Biochemist: The target is a NIPSNAP protein from Acidobacteriaceae, possibly just one domain of it.

Target sequence: MTDHEVTPTITRRSALTGLGAAAVLPMLMGAARGGATAGVGPETVYELRIYHCNDGKLPPLLERFKKREVKIFERLGMHPVAFWTSLEAPDAGQTLTYMLRHPSREAMDAAWKAFSADPEWLVVKAETEKNGALVAKHDHMYLKLTDFSLAP

Starting minibinder: MSYTYVVYLIEDADDGEELEQVDVDEELREELKEELDGEAVLWFELEEDGEERTYAFVRVPDEDEEQ

A model of the two together, with the target as the first chain:
Amino acid sequence: MTDHEVTPTITRRSALTGLGAAAVLPMLMGAARGGATAGVGPETVYELRIYHCNDGKLPPLLERFKKREVKIFERLGMHPVAFWTSLEAPDAGQTLTYMLRHPSREAMDAAWKAFSADPEWLVVKAETEKNGALVAKHDHMYLKLTDFSLAP
Amino acid sequence: MSYTYVVYLIEDADDGEELEQVDVDEELREELKEELDGEAVLWFELEEDGEERTYAFVRVPDEDEEQ
């Protein structure tokens, strides 16, 4: 006889905030600097992210990026540098690699926090993953541009 | 039209691609549906063990949109 632990029942709703998709001030989350080119400077952070998709899920992931996700990144000040798919097995057909640029570590952290609560993103994630997650795992690393690199 | 409802834990999320999906009981779910009132997303806060956490209640159609 096996019992699985039930997700905790949420019993208190003392600060229920309900204004709908447009009522949270999404502009405030990105209002100061959305879409502005910050350029490359000594505090600039690049992040490389590698998404390993569940079987058959790379095409819908690419579509999500192309149609919705890249624009959300831009709106929130997360500058897209490049997006690649892999040429070699086993990653070919399975993996999306991409790079973002941020003005600073602090700006990057704030942008991801805003992205996580963004109403457009929340709908997009829920819609595209109603039949299961697209990404099985991801890797990322944070990078600083060397002084011999041309700025991308 | 039928819908799927998802709840994400937002508080302290540092990667929106990896939002934790949580369950709520039926009584709370029905109340959230009423509060949502036709919108797609409702943010709400609950206190647990002296910590207040923010969640998102998200409604999506079960069928894809027509083109």

Structural biologist: All structures and binding changes here are computed, not measured, and reflect how a prediction model rates each variant's interface.

Biochemist: What does Asp23Thr+Leu28Lys+Val60Phe do to the binder?

Structural biologist: Computed binding drops sharply, and no reliable pose emerges. In the starting design, the binder's helical Leu28 rests on target Ile10, its strand residue Val60 lies against target Ala126 and Glu127, and its Asp23 only grazes the target. Lysine puts charge into a hydrophobic contact and phenylalanine adds bulk, so either could be responsible. The starting design remains the template, the best so far, on which each variant is built.

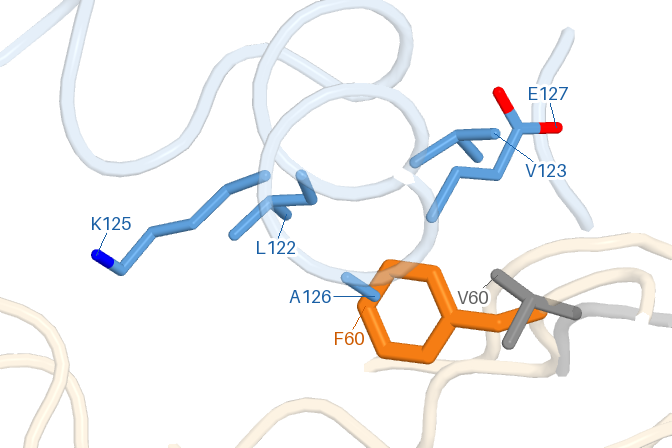
Val60Phe overlaid on the template's pose near target Ala126 and Glu127, with the old side chain gray, the new one orange and target residues blue. Dashes in these pictures mark polar contacts in a single prediction; the text goes by what most predictions agree on, which may be fewer bonds.

Biochemist: What about Val41Tyr, on the binder's second strand?

Structural biologist: It is expected to reduce affinity. Valine touches target Pro119 and Leu122, whereas tyrosine reaches only Pro119. The pose shifts, and two hydrogen bonds disappear: binder Asp15 to target His138, and binder Trp43 to the backbone of target Ala117. The ring is probably too large to sit where valine does.

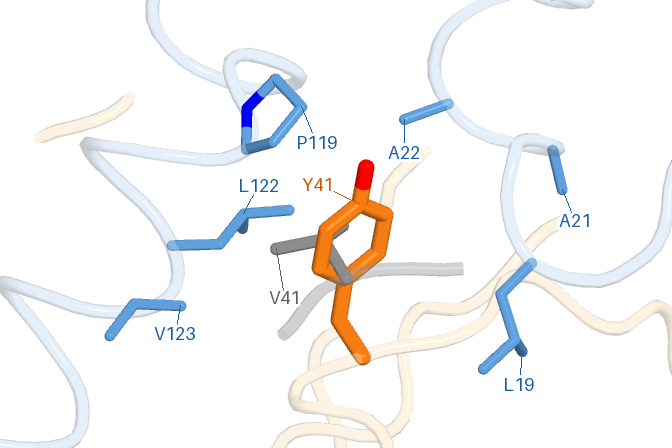
Val41Tyr beside target Pro119, Leu122 and Val123.

Biochemist: And Trp43Tyr, on the same strand?

Structural biologist: That is predicted to stabilize the complex, and it becomes the template. Tryptophan contacts target Ala21, Val24, Pro119 and Leu122. Tyrosine keeps only Leu122 of these, but preserves the hydrogen bond to the target's Ala117 backbone. Elsewhere, binder Val60 gains target Lys130, while binder Ala56 loses target Leu122. The smaller ring may let the binder seat better against this helix.

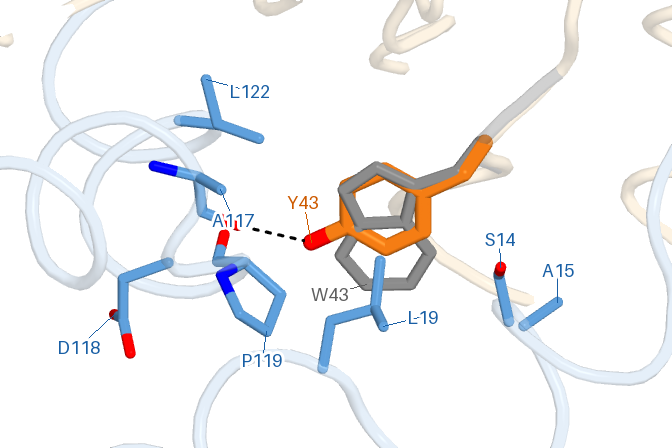
Trp43Tyr near target Ala117, Pro119 and Leu122, with the old binder overlaid on the new pose.

Biochemist: How does Leu42Lys+Tyr43Asp+Leu46Met compare?

Structural biologist: Computed binding goes down. The binder's Asp43 loses both the hydrogen bond to target Ala117 and the packing on target Leu122, presumably because it is too short and polar to replace the ring. Its Lys42 merely brushes target Ala21, and Met46 trades target Val6 and Pro8 for Ile10 and Ala15. Position 43 is the likeliest cause, though it isn't isolated.

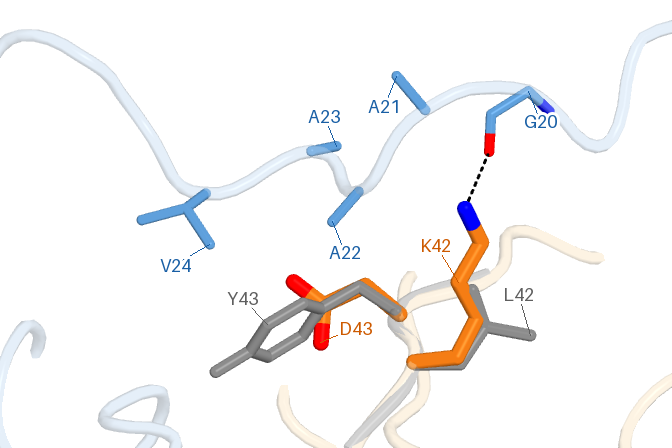
Tyr43Asp and Leu42Lys near target Ala21, Ala23 and Val24, with the old binder overlaid on the new pose.

Biochemist: What happens with Tyr8Leu+Asp15Gln+Leu46His?

Structural biologist: Affinity is expected to fall. On the binder's first strand, Tyr8 lies across target Leu122, Lys125 and Ala126 and hydrogen-bonds to the Ala126 backbone; leucine hardly reaches Leu122. In the binder's loop, Gln15 hydrogen-bonds to target Arg49 and His140, but being neutral cannot keep aspartate's salt bridge to Arg49. Binder His46 makes no lasting contact. Any of these losses could contribute.

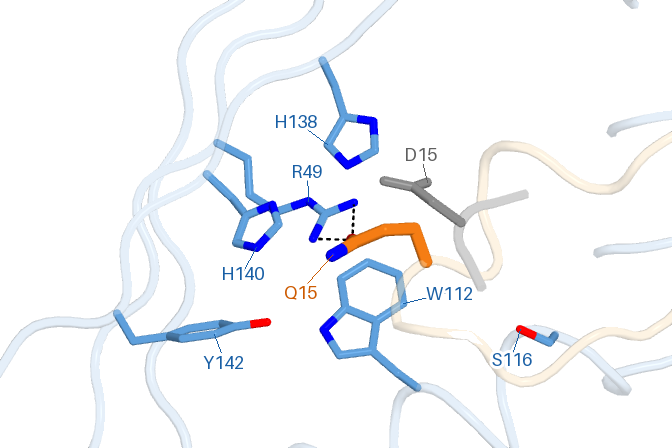
Asp15Gln near target Arg49, His138 and His140.

Biochemist: And Tyr8Ala+Glu31Ile+Glu35Met?

Structural biologist: This is predicted to destabilize the complex severely. The binder's Ala8 loses all of tyrosine's contacts. In its helix, Ile31 grazes target Ile10 just as glutamate does, and Met35 picks up target Leu16. The pose shifts, forming some new contacts but breaking hydrogen bonds from binder Asp15 to target His138 and binder Gly16 to target Ser116. With the previous variant, this suggests that the ring at position 8 helps anchor the binder.

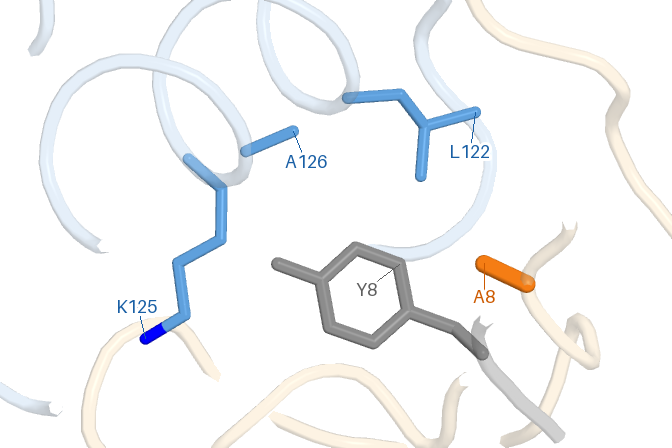
Tyr8Ala facing target Leu122, Lys125 and Ala126.

Biochemist: What does Phe44Leu do?

Structural biologist: Computed binding goes down steeply. Direct contacts don't explain it, since neither side chain holds steadily to the target in this comparison. Yet the pose changes, and binder Tyr8 comes off target Leu122 and Lys125. Phenylalanine on this strand may support the binder's own fold, and thereby position other residues.

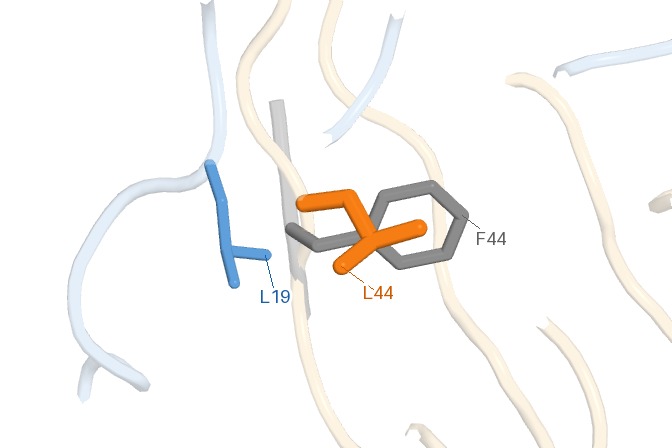
Phe44Leu near target Leu19, with the old binder overlaid on the new pose.

Biochemist: How about Ala13Val+Glu17Lys+Val41Ile?

Structural biologist: A large loss of affinity is expected, with no trustworthy pose. The binder's loop residue Glu17 forms a salt bridge with target Arg64 and lies against target Tyr51 and Trp121. Target Glu69 and Glu129 are close too, so lysine might seem attractive, but it would face the positive Arg64. Binder Ala13, which skims target Lys113 and Ser116, and binder Val41, on target Pro119, both grow as well, so charge reversal is only a plausible cause.

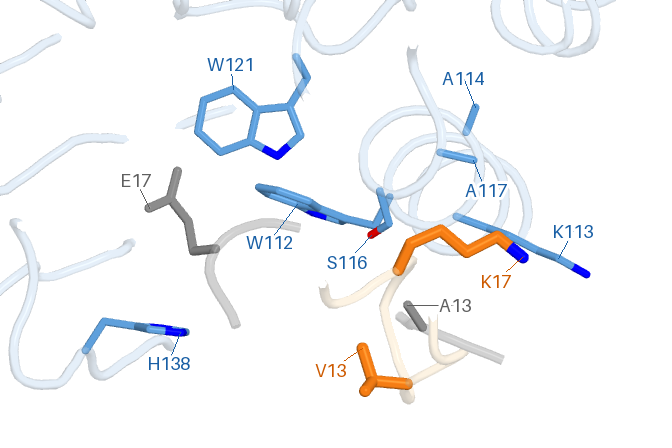
Glu17Lys and Ala13Val overlaid on the template's pose near target Lys113, Ser116 and Trp121.

Biochemist: What comes of Val6Thr+Glu18Asp+Asp25Pro?

Structural biologist: Computed binding goes up, and this becomes the template. Binder Asp18 keeps glutamate's hydrogen bond and packing with target His138. Binder Thr6 touches target Ala126 less than valine does, and position 25 has no stable contact before or after. Meanwhile, binder Glu17 leaves target Trp121 and gains a salt bridge to target Lys125. The shorter neighbor may help arrange that loop, but no single mutation can be credited.

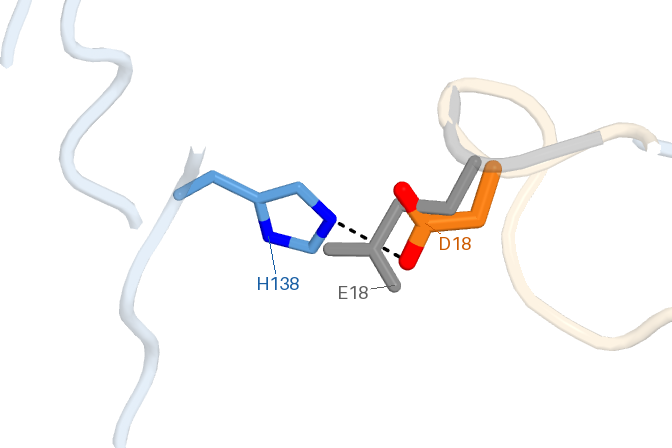
Glu18Asp beside target His138.

Biochemist: And Ile10Leu+Leu46Thr+Val58Glu?

Structural biologist: The complex is predicted to be strongly destabilized, and the binder cannot be placed with confidence. All three alter hydrophobic contacts: binder Ile10 with target Ala117, binder Leu46 with target Pro8 and Ile10, and binder Val58 with target Leu122, Val123 and Ala126. Pressing glutamate against that last, nonpolar patch looks the most costly, though the effects can't be separated.

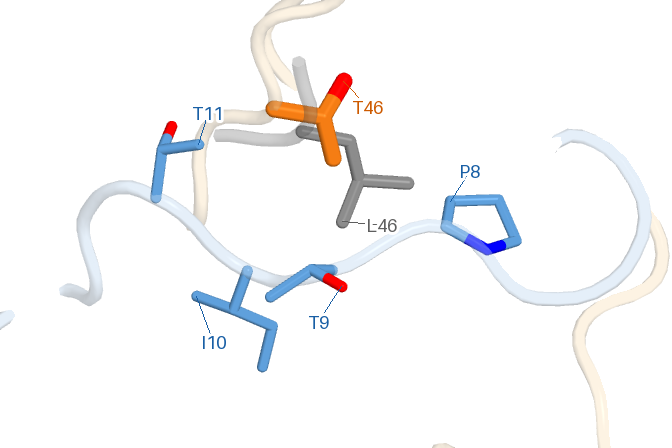
Leu46Thr overlaid on the template's pose near target Pro8 and Ile10.

Biochemist: What does Pro25Asp do by itself?

Structural biologist: Computed binding is essentially unchanged, and the template stays. Neither residue in this binder loop engages the target steadily, although binder Asp18 loses its packing on target His138. Since this reverses one of the three mutations just adopted, proline is unlikely to explain their gain.

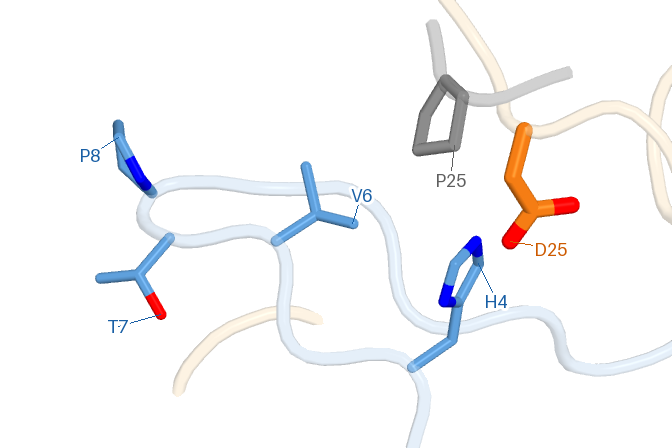
Pro25Asp near target Val6, Thr7 and Pro8.

Biochemist: What about Leu46Tyr+Glu47His+Val60Lys?

Structural biologist: They are expected to reduce affinity greatly. Binder Tyr46 keeps target Pro8 but loses target Ile10, while binder His47 gains a backbone hydrogen bond with target Thr9. At binder position 60, valine touches target Ala126, Glu127 and Lys130, and lysine retains only Ala126. The adjacent binder Pro61 also loses its backbone hydrogen bond to target Lys130. Repulsion between the two lysines could contribute.

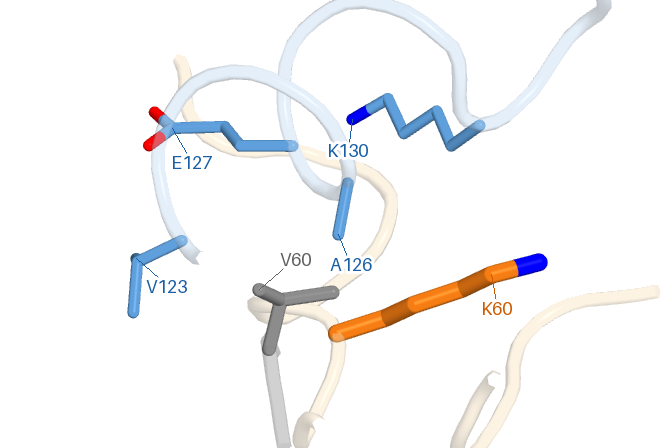
Val60Lys near target Ala126, Glu127 and Lys130.

Biochemist: And Asp18Asn?

Structural biologist: Predicted affinity holds about level, so the template is kept. Asparagine preserves the hydrogen bond to target His138, though not the packing. This binder position apparently doesn't need a negative charge.

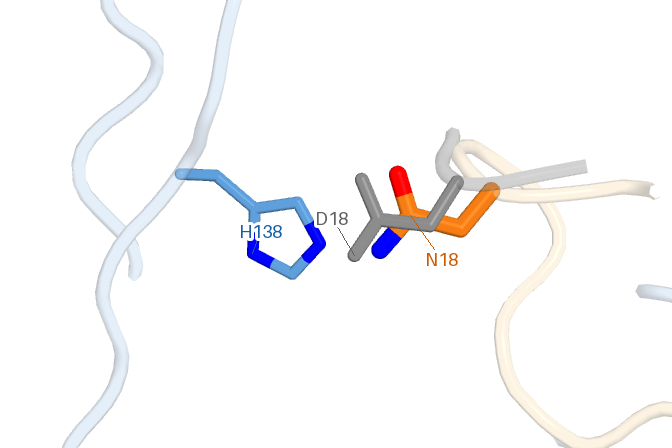
Asp18Asn beside target His138.

Biochemist: How does Pro25Asp+Tyr43Ile+Glu47Asp fare?

Structural biologist: Computed binding falls a long way. Binder Ile43 has no hydroxyl to bond with target Ala117, and it loses target Leu122 too. The pose shifts, taking binder Tyr8 off target Leu122. Binder Asp25 now meets target Ile10, Thr11 and Arg12, while binder Asp47 loses glutamate's faint contacts. Because Pro25Asp alone makes little difference, suspicion falls mainly on the missing tyrosine.

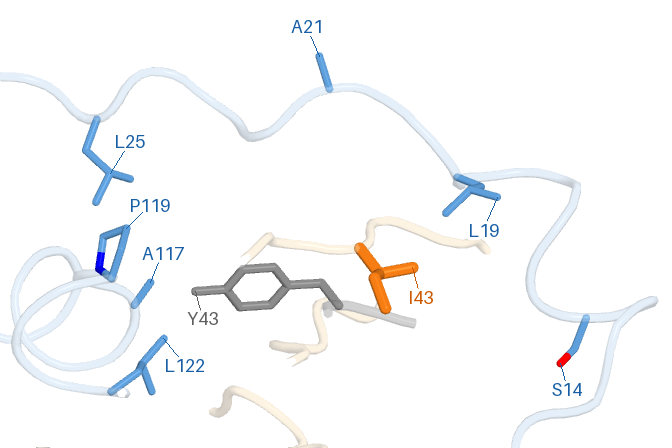
Tyr43Ile near target Ala117, Pro119 and Leu122.

Biochemist: And Leu19Pro+Tyr43Ile+Glu47Asp?

Structural biologist: Again the complex is predicted to be much less stable, this time with no dependable pose. Besides repeating the two strand mutations, it replaces binder Leu19, which rests on target Lys125. Proline could distort that loop, but the shared mutations may be enough to explain the drop.

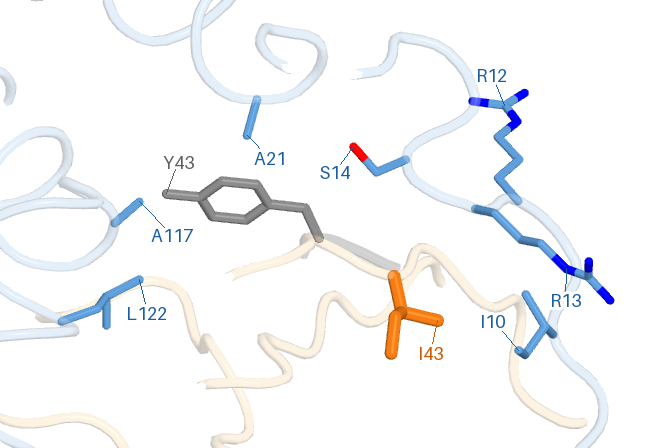
Tyr43Ile overlaid on the template's pose near target Ala117 and Leu122.

Biochemist: What happens with Ala13Val+Glu17Val+Glu35Arg?

Structural biologist: Expected affinity plunges, and the placement is uncertain. Valine cannot make binder Glu17's salt bridges to target Arg64 and Lys125, while binder Glu35 has only a glancing contact with target Ser14 to lose. That points toward position 17, but both variants that replace it also carry Ala13Val, which might crowd target Lys113 and Ser116.

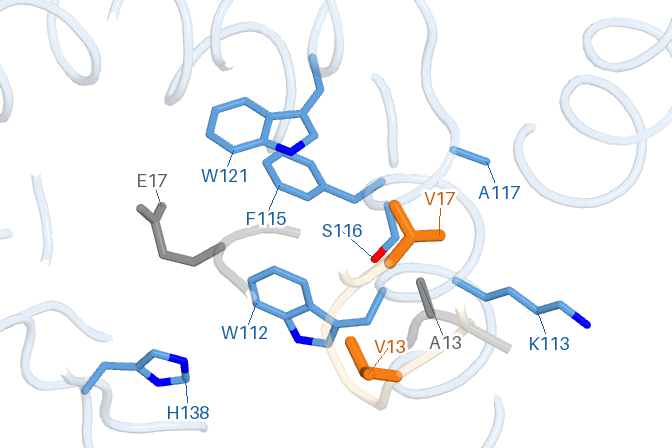
Glu17Val and Ala13Val overlaid on the template's pose near target Lys113, Ser116 and Trp121.

Biochemist: And Asp18Leu+Glu35Phe+Glu48Arg?

Structural biologist: Computed binding goes down. Binder Leu18 still lies against target His138 but cannot hydrogen-bond to it, and binder Glu17 loses its salt bridge to target Lys125. The binder's Phe35 only brushes target Arg12, and its Arg48 makes no persistent contact. Given that asparagine is tolerated, the hydrogen bond at position 18 may matter more than the packing.

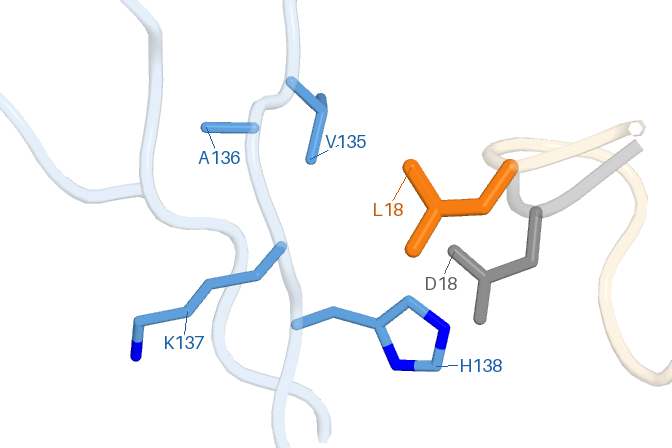
Asp18Leu near target Val135 and His138.

Biochemist: Which design is best overall?

Structural biologist: The one carrying Val6Thr+Glu18Asp+Asp25Pro+Trp43Tyr. It is expected to enhance affinity greatly over the start, and its interface is predicted with confidence.

Final sequence: MSYTYTVYLIEDADDGEDLEQVDVPEELREELKEELDGEAVLYFELEEDGEERTYAFVRVPDEDEEQ

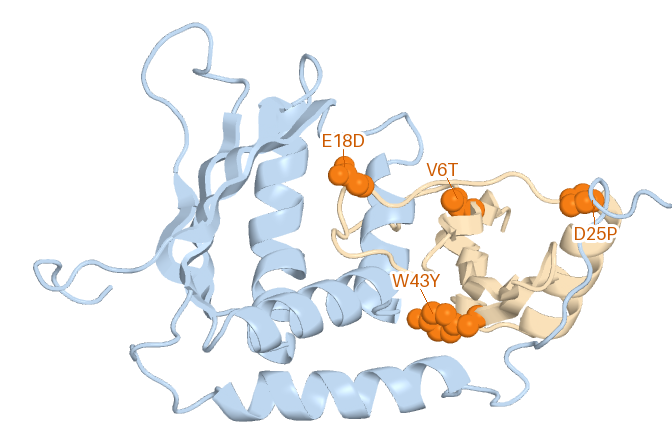
The whole final complex, with the target pale blue, the binder pale orange and side chains that differ from the start as orange spheres.

Biochemist: So what does this target want from a binder?

Structural biologist: The predictions favor a largely hydrophobic sheet against the target's helical stretch from Ala117 to Glu127. Binder tyrosines at 8 and 43 suit it, each packing on target Leu122 while hydrogen-bonding to target backbone. Compact valines at binder positions 41, 58 and 60 complete that surface. Binder Leu28 and Leu46 hold the target's N-terminal loop around Ile10, and binder Phe44 seems to support the arrangement.

They also favor a polar, acidic binder loop: Asp15 for target Arg49, Glu17 for target Arg64 and Lys125, and a short hydrogen-bonding residue, aspartate or asparagine, at 18 for target His138. Binder position 25 accepts proline or aspartate.

The clearest predicted penalties come from tyrosine at binder position 41 and leucine at 44. On evidence from combined mutations, the predictions also argue against replacing either tyrosine with a nonaromatic residue, removing the loop's charges at 15 and 17, or putting charged side chains into the hydrophobic contacts.